# Changes to a minibinder against a DUF3037 domain-containing protein

The starting design was a helical minibinder of 72 residues, modelled against a DUF3037 domain-containing protein.

Target: MHANASFDYATLRVVPRVEREEFVNAGVILFCLERRYLKCRIALDEERVLALAPSLDVATIRQHLRAVELLCNGDAKGGPMAKLSQRERFHWLTAPRSTVLQTSPVRTGVCSKENGDCHDLDSRLGEIAAMMLGTK

Starting design: MSEFQEEREEFIKQFGKISKDKKFIEELRKLAKTTSDFRDFYLSAYIMYIPASGGDDDEILEFFLDYLKKYQ

The two are predicted to dock like this:
Amino acid sequence: MHANASFDYATLRVVPRVEREEFVNAGVILFCLERRYLKCRIALDEERVLALAPSLDVATIRQHLRAVELLCNGDAKGGPMAKLSQRERFHWLTAPRSTVLQTSPVRTGVCSKENGDCHDLDSRLGEIAAMMLGTK
Amino acid sequence: MSEFQEEREEFIKQFGKISKDKKFIEELRKLAKTTSDFRDFYLSAYIMYIPASGGDDDEILEFFLDYLKKYQ
């Protein structure tokens, strides 16, 4: 019998022209209540973003993505919102938005292990990020 | 105009009482016109502010905290 743990995840999207609904994936946020895990993986492809929006201020986008990372980690530099529970922070970060930085809908995944433990969420985050960022 | 727009405009009005950063206030005004509700506006404003602040203005951070408590 394999012990399973469920996790939730969403991709981060840079949406340069919100009215056009075009986007470039820029990261993944992964949350697992059972393992007290909330982390993200950021990977901004500046060339692809600028191809969609040549006048976009990429430095500002990087700063916004940094803020998301601080909130995921609960880092004190993320201000008072970083002190919320992981569930509350995930909820805030993945709520539907109409701005340049958005997420996909939240999806649920399951990690299974033959030894009854699911500690490898860092690997799962990396796999999801590689798949969603489209290295091919 | 709408209740949601009134909330965002009130936030900006109150923020302007404690901040001299006219450039940031103008960015908040742009956000108020494009975001769909207050939570959308608030998070976007927060994400714009926090990386730049580094926690160096307690009055503004407390302002954000007061609004966070209001909409929890």
């Amino acid at each position: 019998m394999h012990a399973n743990a469920s996790f939730d995840y969403a991709t981060l999207r840079v949406v340069p022209r919100v009215e056009r609904e075009e986007f470039v994936n820029a990261g993944v946020i992964l949350f697992c209540l059972e393992r007290r895990y909330l982390k993200c993986r950021i990977a901004l492809d500046e060339e692809r973003v600028l191809a969609l929006a040549p006048s976009l201020d990429v430095a500002t986008i990087r700063q916004h993505l940094r803020a998301v990372e601080l909130l995921c980690n609960g880092d004190a530099k993320g201000g008072p919102m970083a002190k919320l529970s992981q569930r509350e922070r995930f909820h805030w970060l993945t709520a539907p938005r109409s701005t340049v930085l958005q997420t996909s809908p939240v999806r649920t995944g399951v990690c299974s292990k033959e030894n009854g433990d699911c500690h490898d969420l860092d690997s799962r985050l990396g796999e999801i990020a590689a798949m969603m960022l489209g290295t091919k | 105009m709408s209740e949601f727009q009134e909330e965002r405009e009130e936030f900006i009005k109150q923020f302007g009482k404690i901040s001299k950063d006219k450039k940031f206030i103008e960015e908040l005004r742009k956000l108020a016109k494009t975001t769909s509700d207050f939570r959308d506006f608030y998070l976007s404003a927060y994400i714009m502010y926090i990386p730049a602040s580094g926690g160096d203005d307690d009055e503004i951070l407390e302002f954000f905290l007061d609004y966070l408590k209001k909409y929890q």

Binder helix 3 made most of the interface. Near its start, Thr34, Ser36 and Asp40 hydrogen-bonded to target Ser98. In the middle, Tyr42 and Leu43 lay against target Met81 and Trp92, while Tyr46 hydrogen-bonded to the backbone of target Gly78 and Met81. Further along, Ile47 and Pro51 met the target helix carrying Gln63, His64 and Ala67. From helix 4, Leu65 touched target Pro80, and Leu68 reached target Met81, Leu84 and Trp92.

All structures and binding effects here are a model's predictions, not measurements. Each mutant was made from, and compared with, the best design so far, called the incumbent.

## L31V + R39V + L43Y

L31V + R39V + L43Y was predicted to destabilize the complex. Val39 lacked the reach of arginine and left target Trp92, while Tyr43 traded target Met81 for Thr99. Val31 made no lasting contact. Hydrogen bonds to target Ser98 were also lost, and no single change could be blamed.

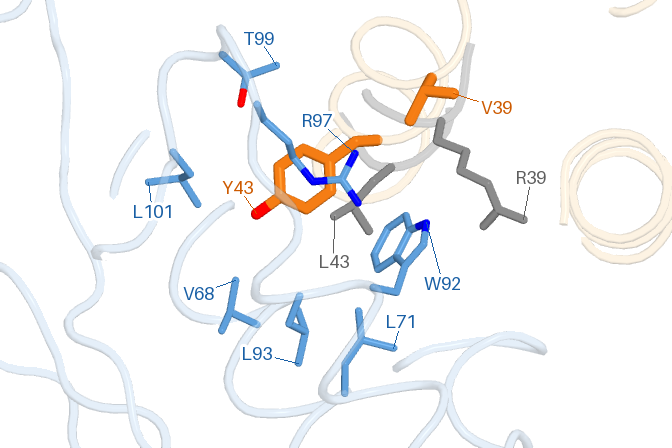
L43Y and R39V near target Trp92, Arg97 and Thr99, with old side chains gray, new ones orange and target residues blue. Each close-up shows one of several predicted models, with close polar atoms joined by dashes; only those that persist from model to model count as bonds in the text.

## S19T + T34K + S44D

With S19T + T34K + S44D, predicted binding was reduced, and the binder could not be placed reliably. Ser19 had been off the interface, Thr34 had bonded to target Ser98 through its backbone, and Ser44 had grazed target Arg97 and Thr99. These contacts did not reveal the cause.

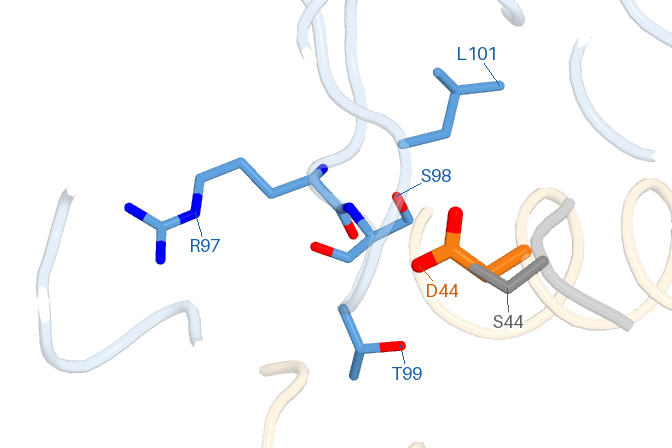
S44D near target Arg97, Ser98 and Thr99.

## P51D

P51D had a strongly negative predicted effect, leaving no dependable pose. Pro51 had rested against target Gln63 and Ala67. A carboxylate there would probably give up water without finding a good partner.

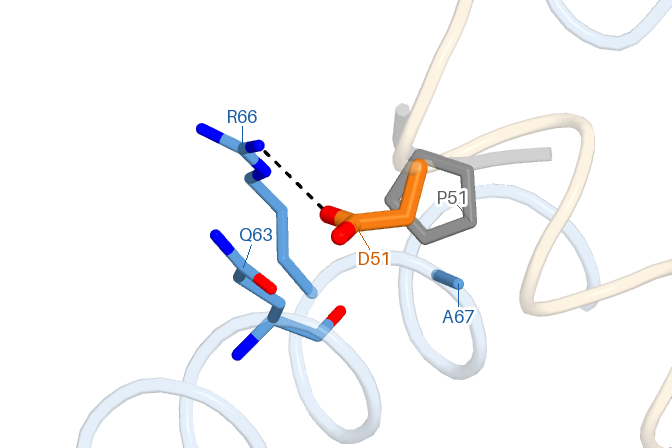
P51D beside target Gln63, Arg66 and Ala67.

## Y46F + L65K + L68Y

Predicted binding fell sharply with Y46F + L65K + L68Y, and the docking became uncertain. Phe46 lacked the hydroxyl that could bond to the target backbone. Lys65 put a charge where leucine had met target Pro80, and Tyr68 added bulk where leucine had met target Trp92. Any of these could have hurt.

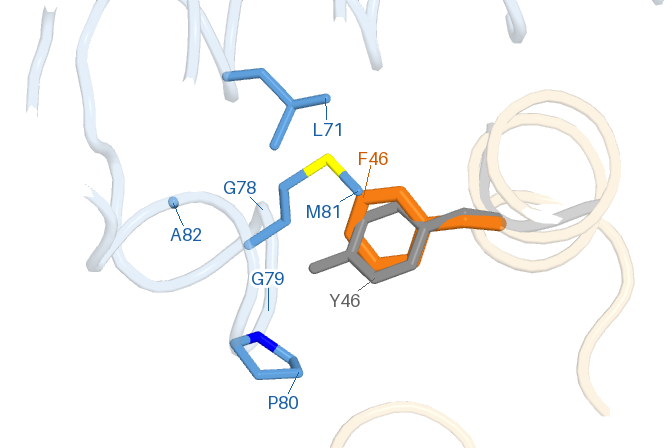
Y46F, laid onto the earlier design's pose, near target Gly78, Pro80 and Met81.

## T35L + I47Y + I50S

T35L + I47Y + I50S was predicted to destabilize the complex greatly, and no convincing arrangement emerged. Tyrosine may have been too large for the place of Ile47 against target His64 and Ala67, while serine removed the nonpolar cover that Ile50 gave target Gly78. Thr35 had been peripheral.

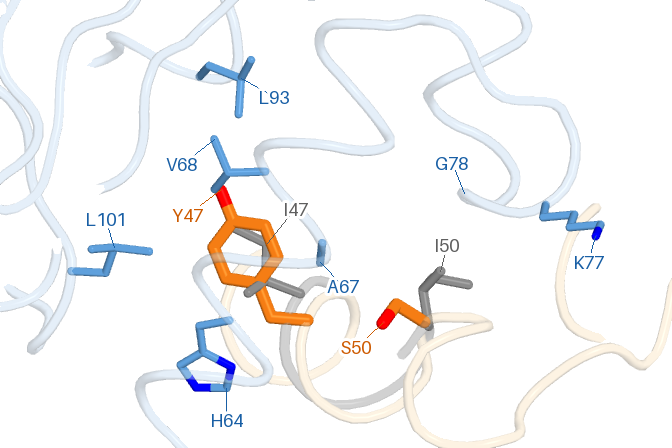
I47Y and I50S near target His64, Ala67 and Gly78.

## S36E + Y46L + I50L

For S36E + Y46L + I50L, the predicted effect was severely negative, with the binder's position unresolved. Leu46 could supply neither the ring nor the hydroxyl that tyrosine had set against target Gly78 to Met81. That was a plausible cause, though the binder's contacts with target Ser98 and Gly78 at positions 36 and 50 may also have suffered.

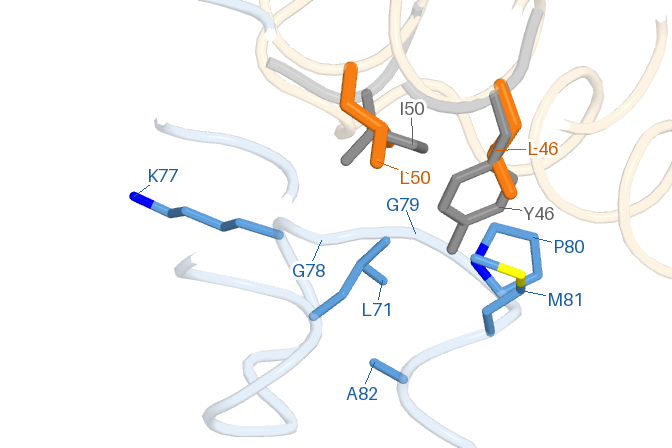
Y46L and I50L near target Leu71, Gly78 and Met81.

## L43W + D57H + L65F

L43W + D57H + L65F was predicted to stabilize the complex and became the incumbent. Trp43 kept the old leucine's partners and added target Leu71 and Leu93, while Phe65 extended from target Pro80 to Met81. His57 stayed off the interface, and binder Asp56 gained contact with target Lys83. Fuller coverage of the hydrophobic patch apparently outweighed some lost hydrogen bonding to target Ser98.

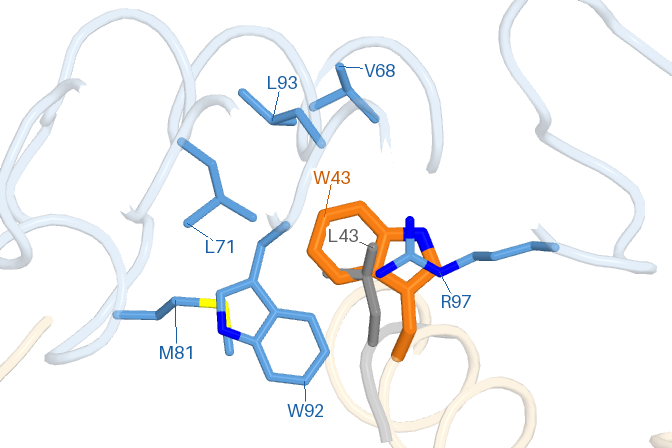
L43W among target Leu71, Met81, Trp92 and Leu93.

## F65L

The reversion F65L reduced predicted binding. Leucine still touched target Pro80 but fell short of Met81, and binder Asp56 left target Lys83. A regained hydrogen bond from Asp40 to target Ser98 did not compensate. This isolated a benefit of Phe65, probably from its broader ring.

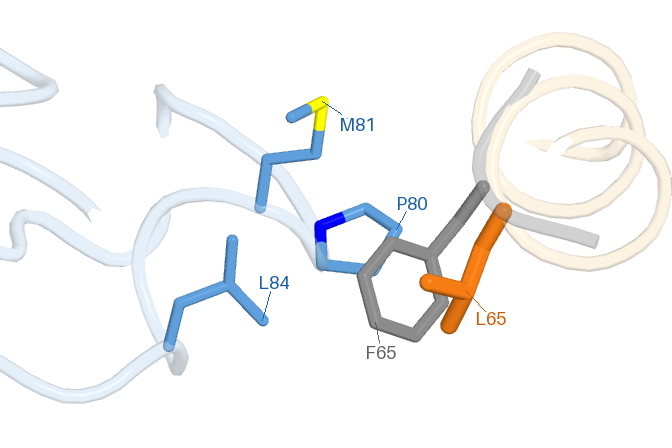
F65L beside target Pro80, Met81 and Leu84.

## I47L

I47L was predicted to be strongly destabilizing. Leucine kept target His64 but lost Ala67, and the contact between binder Asp56 and target Lys83 disappeared. The side chains are the same size, so their branching seemed to matter in this background.

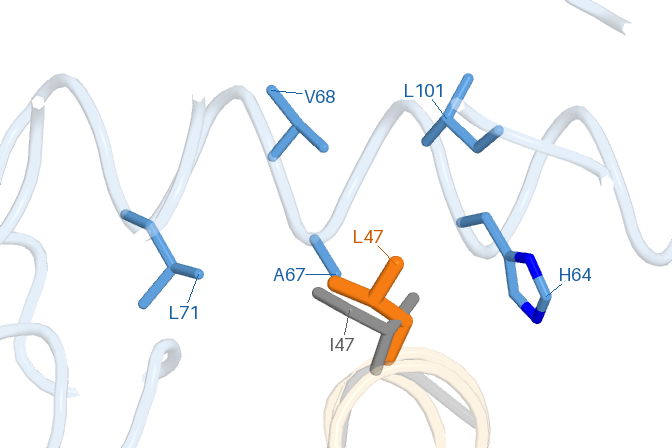
I47L near target His64 and Ala67.

## D40Y + D56N + F65M

Under D40Y + D56N + F65M, predicted binding was greatly reduced and no trustworthy pose remained. Tyr40 replaced a compact hydrogen-bond partner of the target Ser98 backbone. Asn56 lacked the charge for the salt bridge to target Lys83, and Met65 gave up the ring against target Pro80 and Met81. These effects could not be separated.

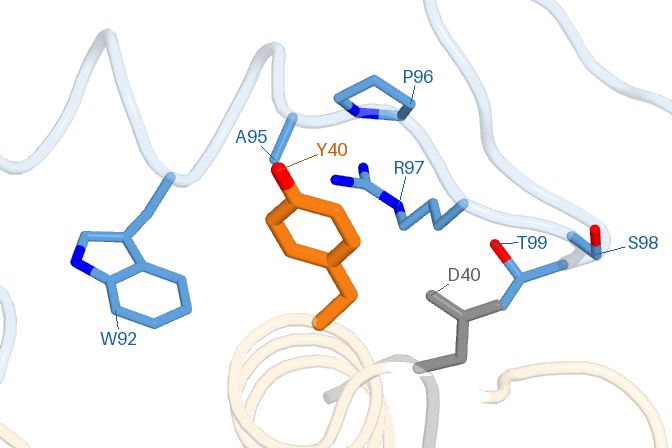
D40Y near target Arg97, Ser98 and Thr99.

## G55P + L61N + E62A

The predicted effect of G55P + L61N + E62A was negative. Pro55 settled against target Lys77, but Asn61 only brushed target Pro80 and Ala62 no longer reached it. Uncovering that nonpolar ring may have cost more than the new contact returned.

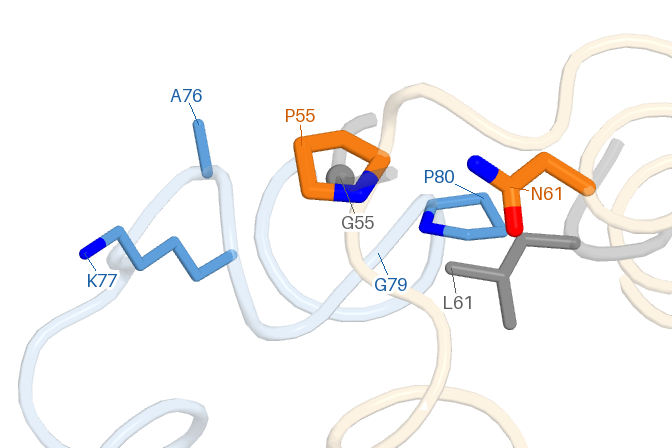
L61N and G55P near target Lys77 and Pro80.

## S44M + P51Q + F65L

S44M + P51Q + F65L lowered predicted binding substantially. Met44 gained target His64 and Gln51 kept target Gln63, but Leu65 again lost target Met81, and binder Ile50 slipped off target Ala67. F65L alone had cost less, suggesting that at least one of its companions also fitted poorly.

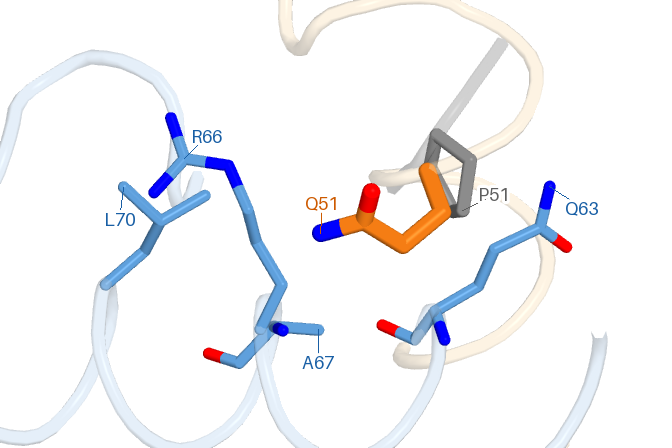
P51Q near target Gln63, Arg66 and Ala67.

## Y42L

Y42L improved predicted binding and was carried forward. Tyr42 had lain against target Met81 and Trp92, whereas leucine made no persistent target contact. The contacts did not explain the gain, although a smaller neighbour may have given binder Trp43 and Phe65 more room.

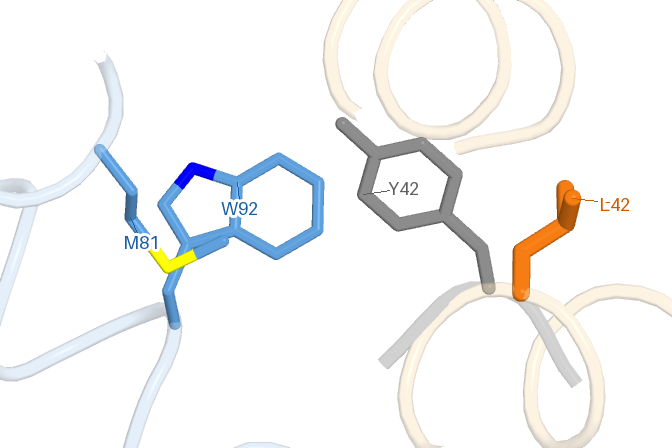
Y42L near target Met81 and Trp92.

## D37G

D37G was predicted to destabilize the complex markedly. Neither residue held a target contact, yet binder Met48 lost target His64 and binder Leu61 lost target Gly79. Asp37 sat just before helix 3, so glycine may have removed a helix cap or loosened the loop.

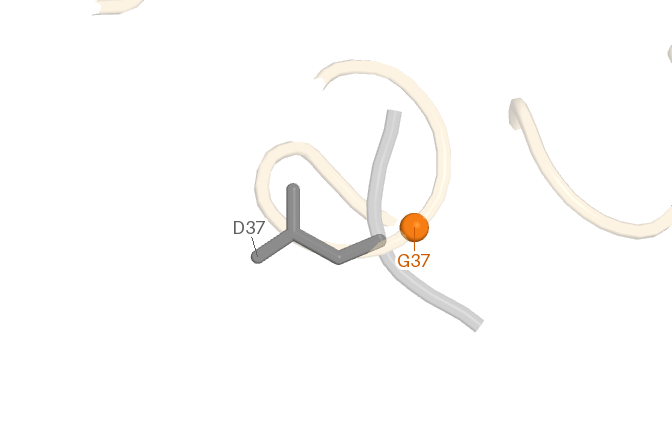
D37G, with no target residue close enough to be drawn.

## I47L + P51V + D58Q

With I47L + P51V + D58Q, predicted binding improved, making this mutant the incumbent. Leu47 now met both target His64 and Ala67, and Val51 spread from target Gln63 to Arg66 and Ala67. Gln58 stayed clear. Binder Ser44 and the Met48 backbone gained hydrogen bonds to target His64 and Gln63, respectively, though some contacts elsewhere lapsed.

Removing proline may have let helix 3 settle differently and accommodate the previously costly Leu47. However, no change was isolated, and the background now also included Leu42.

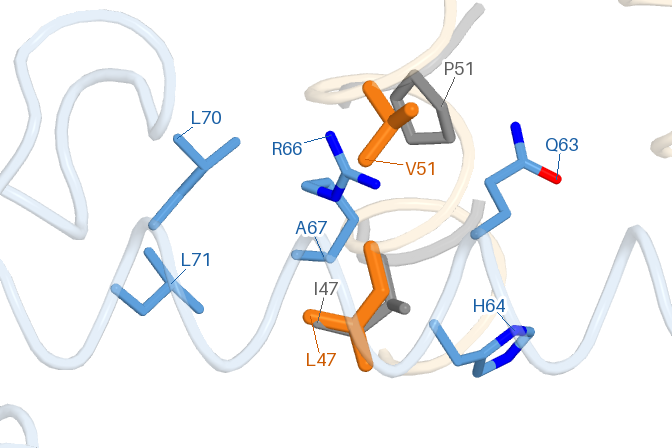
I47L and P51V against target Gln63, His64, Arg66 and Ala67.

## E9N + K17S + K20S

E9N + K17S + K20S left predicted binding essentially unchanged and was not kept. These positions, in binder helix 1 and the following loop, had no stable target contact before or after.

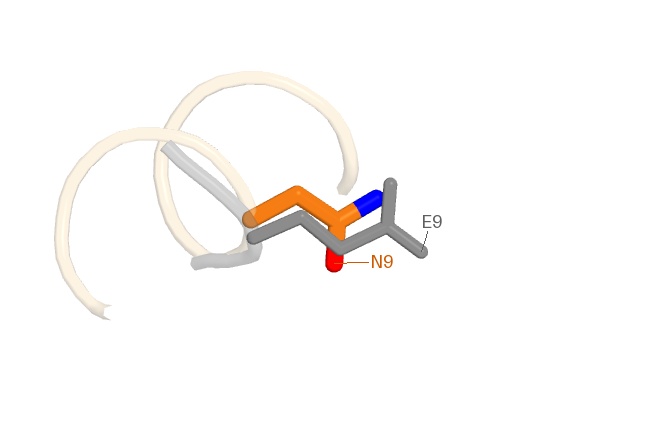
E9N, with no target residue near enough to be shown.

## F24R + R39Y + M48Q

A large negative effect was predicted for F24R + R39Y + M48Q. Tyr39 gained target Trp92. Gln48 hydrogen-bonded to target His64 but lost methionine's contacts with target Gln63, and the bond from binder Ser44 to target His64 vanished. Away from the interface, Arg24 may have disturbed the binder's core.

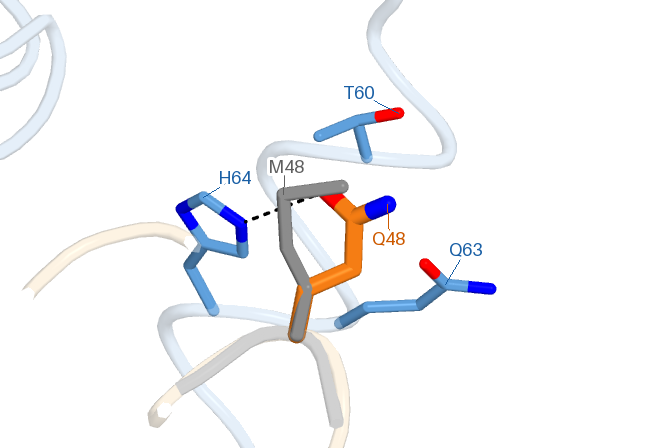
M48Q near target Gln63 and His64.

## L47Y

L47Y cut predicted binding steeply, and the model no longer settled on a pose. Leu47 had fitted against target His64 and Ala67. Tyrosine was probably too bulky for this site, consistent with the earlier mutant containing I47Y.

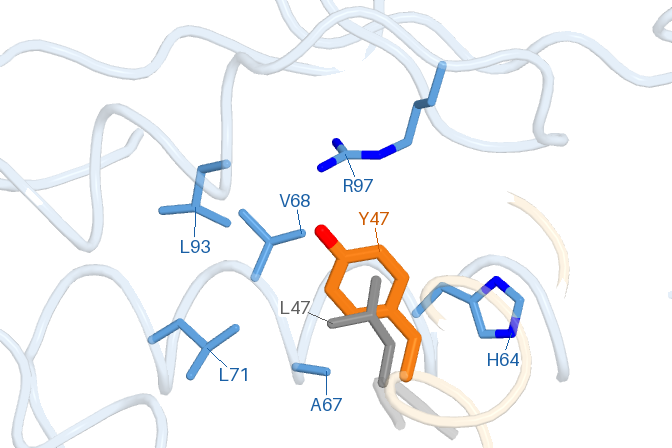
L47Y near target His64, Ala67 and Leu71.

## G54K + G55D + L68I

G54K + G55D + L68I was predicted to weaken the complex. Ile68 kept target Trp92 and added Met81, but Lys54 and Asp55 lost the glycines' faint contact with target Lys77. The hydrogen bonds to target Gln63 and His64 also went, perhaps because the loop needed glycine's flexibility to seat helix 3.

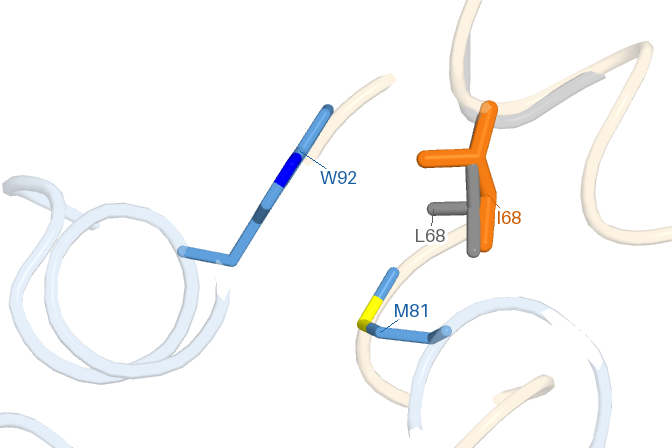
L68I beside target Met81 and Trp92.

## What the predictions favor for this target

The best design carried Y42L + L43W + I47L + P51V + D57H + D58Q + L65F. Its predicted binding was far better than that of the start, with a confidently modelled interface.

Final design: MSEFQEEREEFIKQFGKISKDKKFIEELRKLAKTTSDFRDFLWSAYLMYIVASGGDHQEILEFFFDYLKKYQ

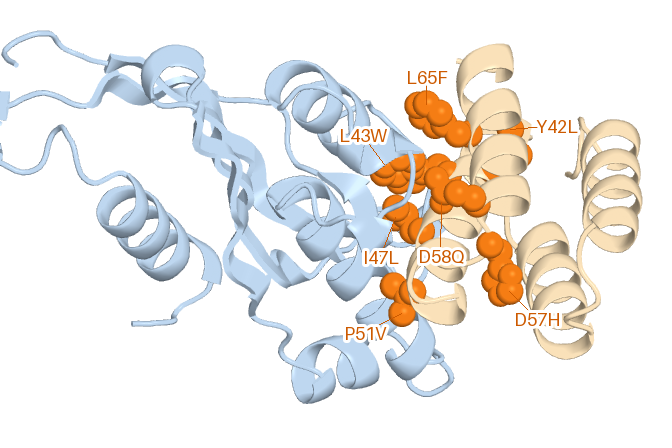
The whole final complex, with the target pale blue, the binder pale orange and side chains that differ from the start as orange spheres.

The predictions favored aromatic coverage of the hydrophobic patch around target Met81 and Trp92. Binder Trp43 and Phe65 supplied it, flanked by Leu61 and Leu68, with only the benefit of Phe65 tested alone. Tyr46 added hydrogen bonds to the target backbone, and both mutants that replaced it fared badly. At binder position 42, leucine was preferred to tyrosine.

Against target Gln63 to Ala67, the favored side chains were aliphatic: Leu47, Ile50 and Val51, with Met48 alongside. Leu47 depended on its context. Small polar groups completed the interface, with binder Asp40 bonding to the target Ser98 backbone and Ser44 to target His64.

The clearest things to avoid in the binder were tyrosine at 47, aspartate at 51 and glycine at 37. Combined changes also argued, less firmly, against uncovering target Pro80 or replacing the binder's Gly54 and Gly55.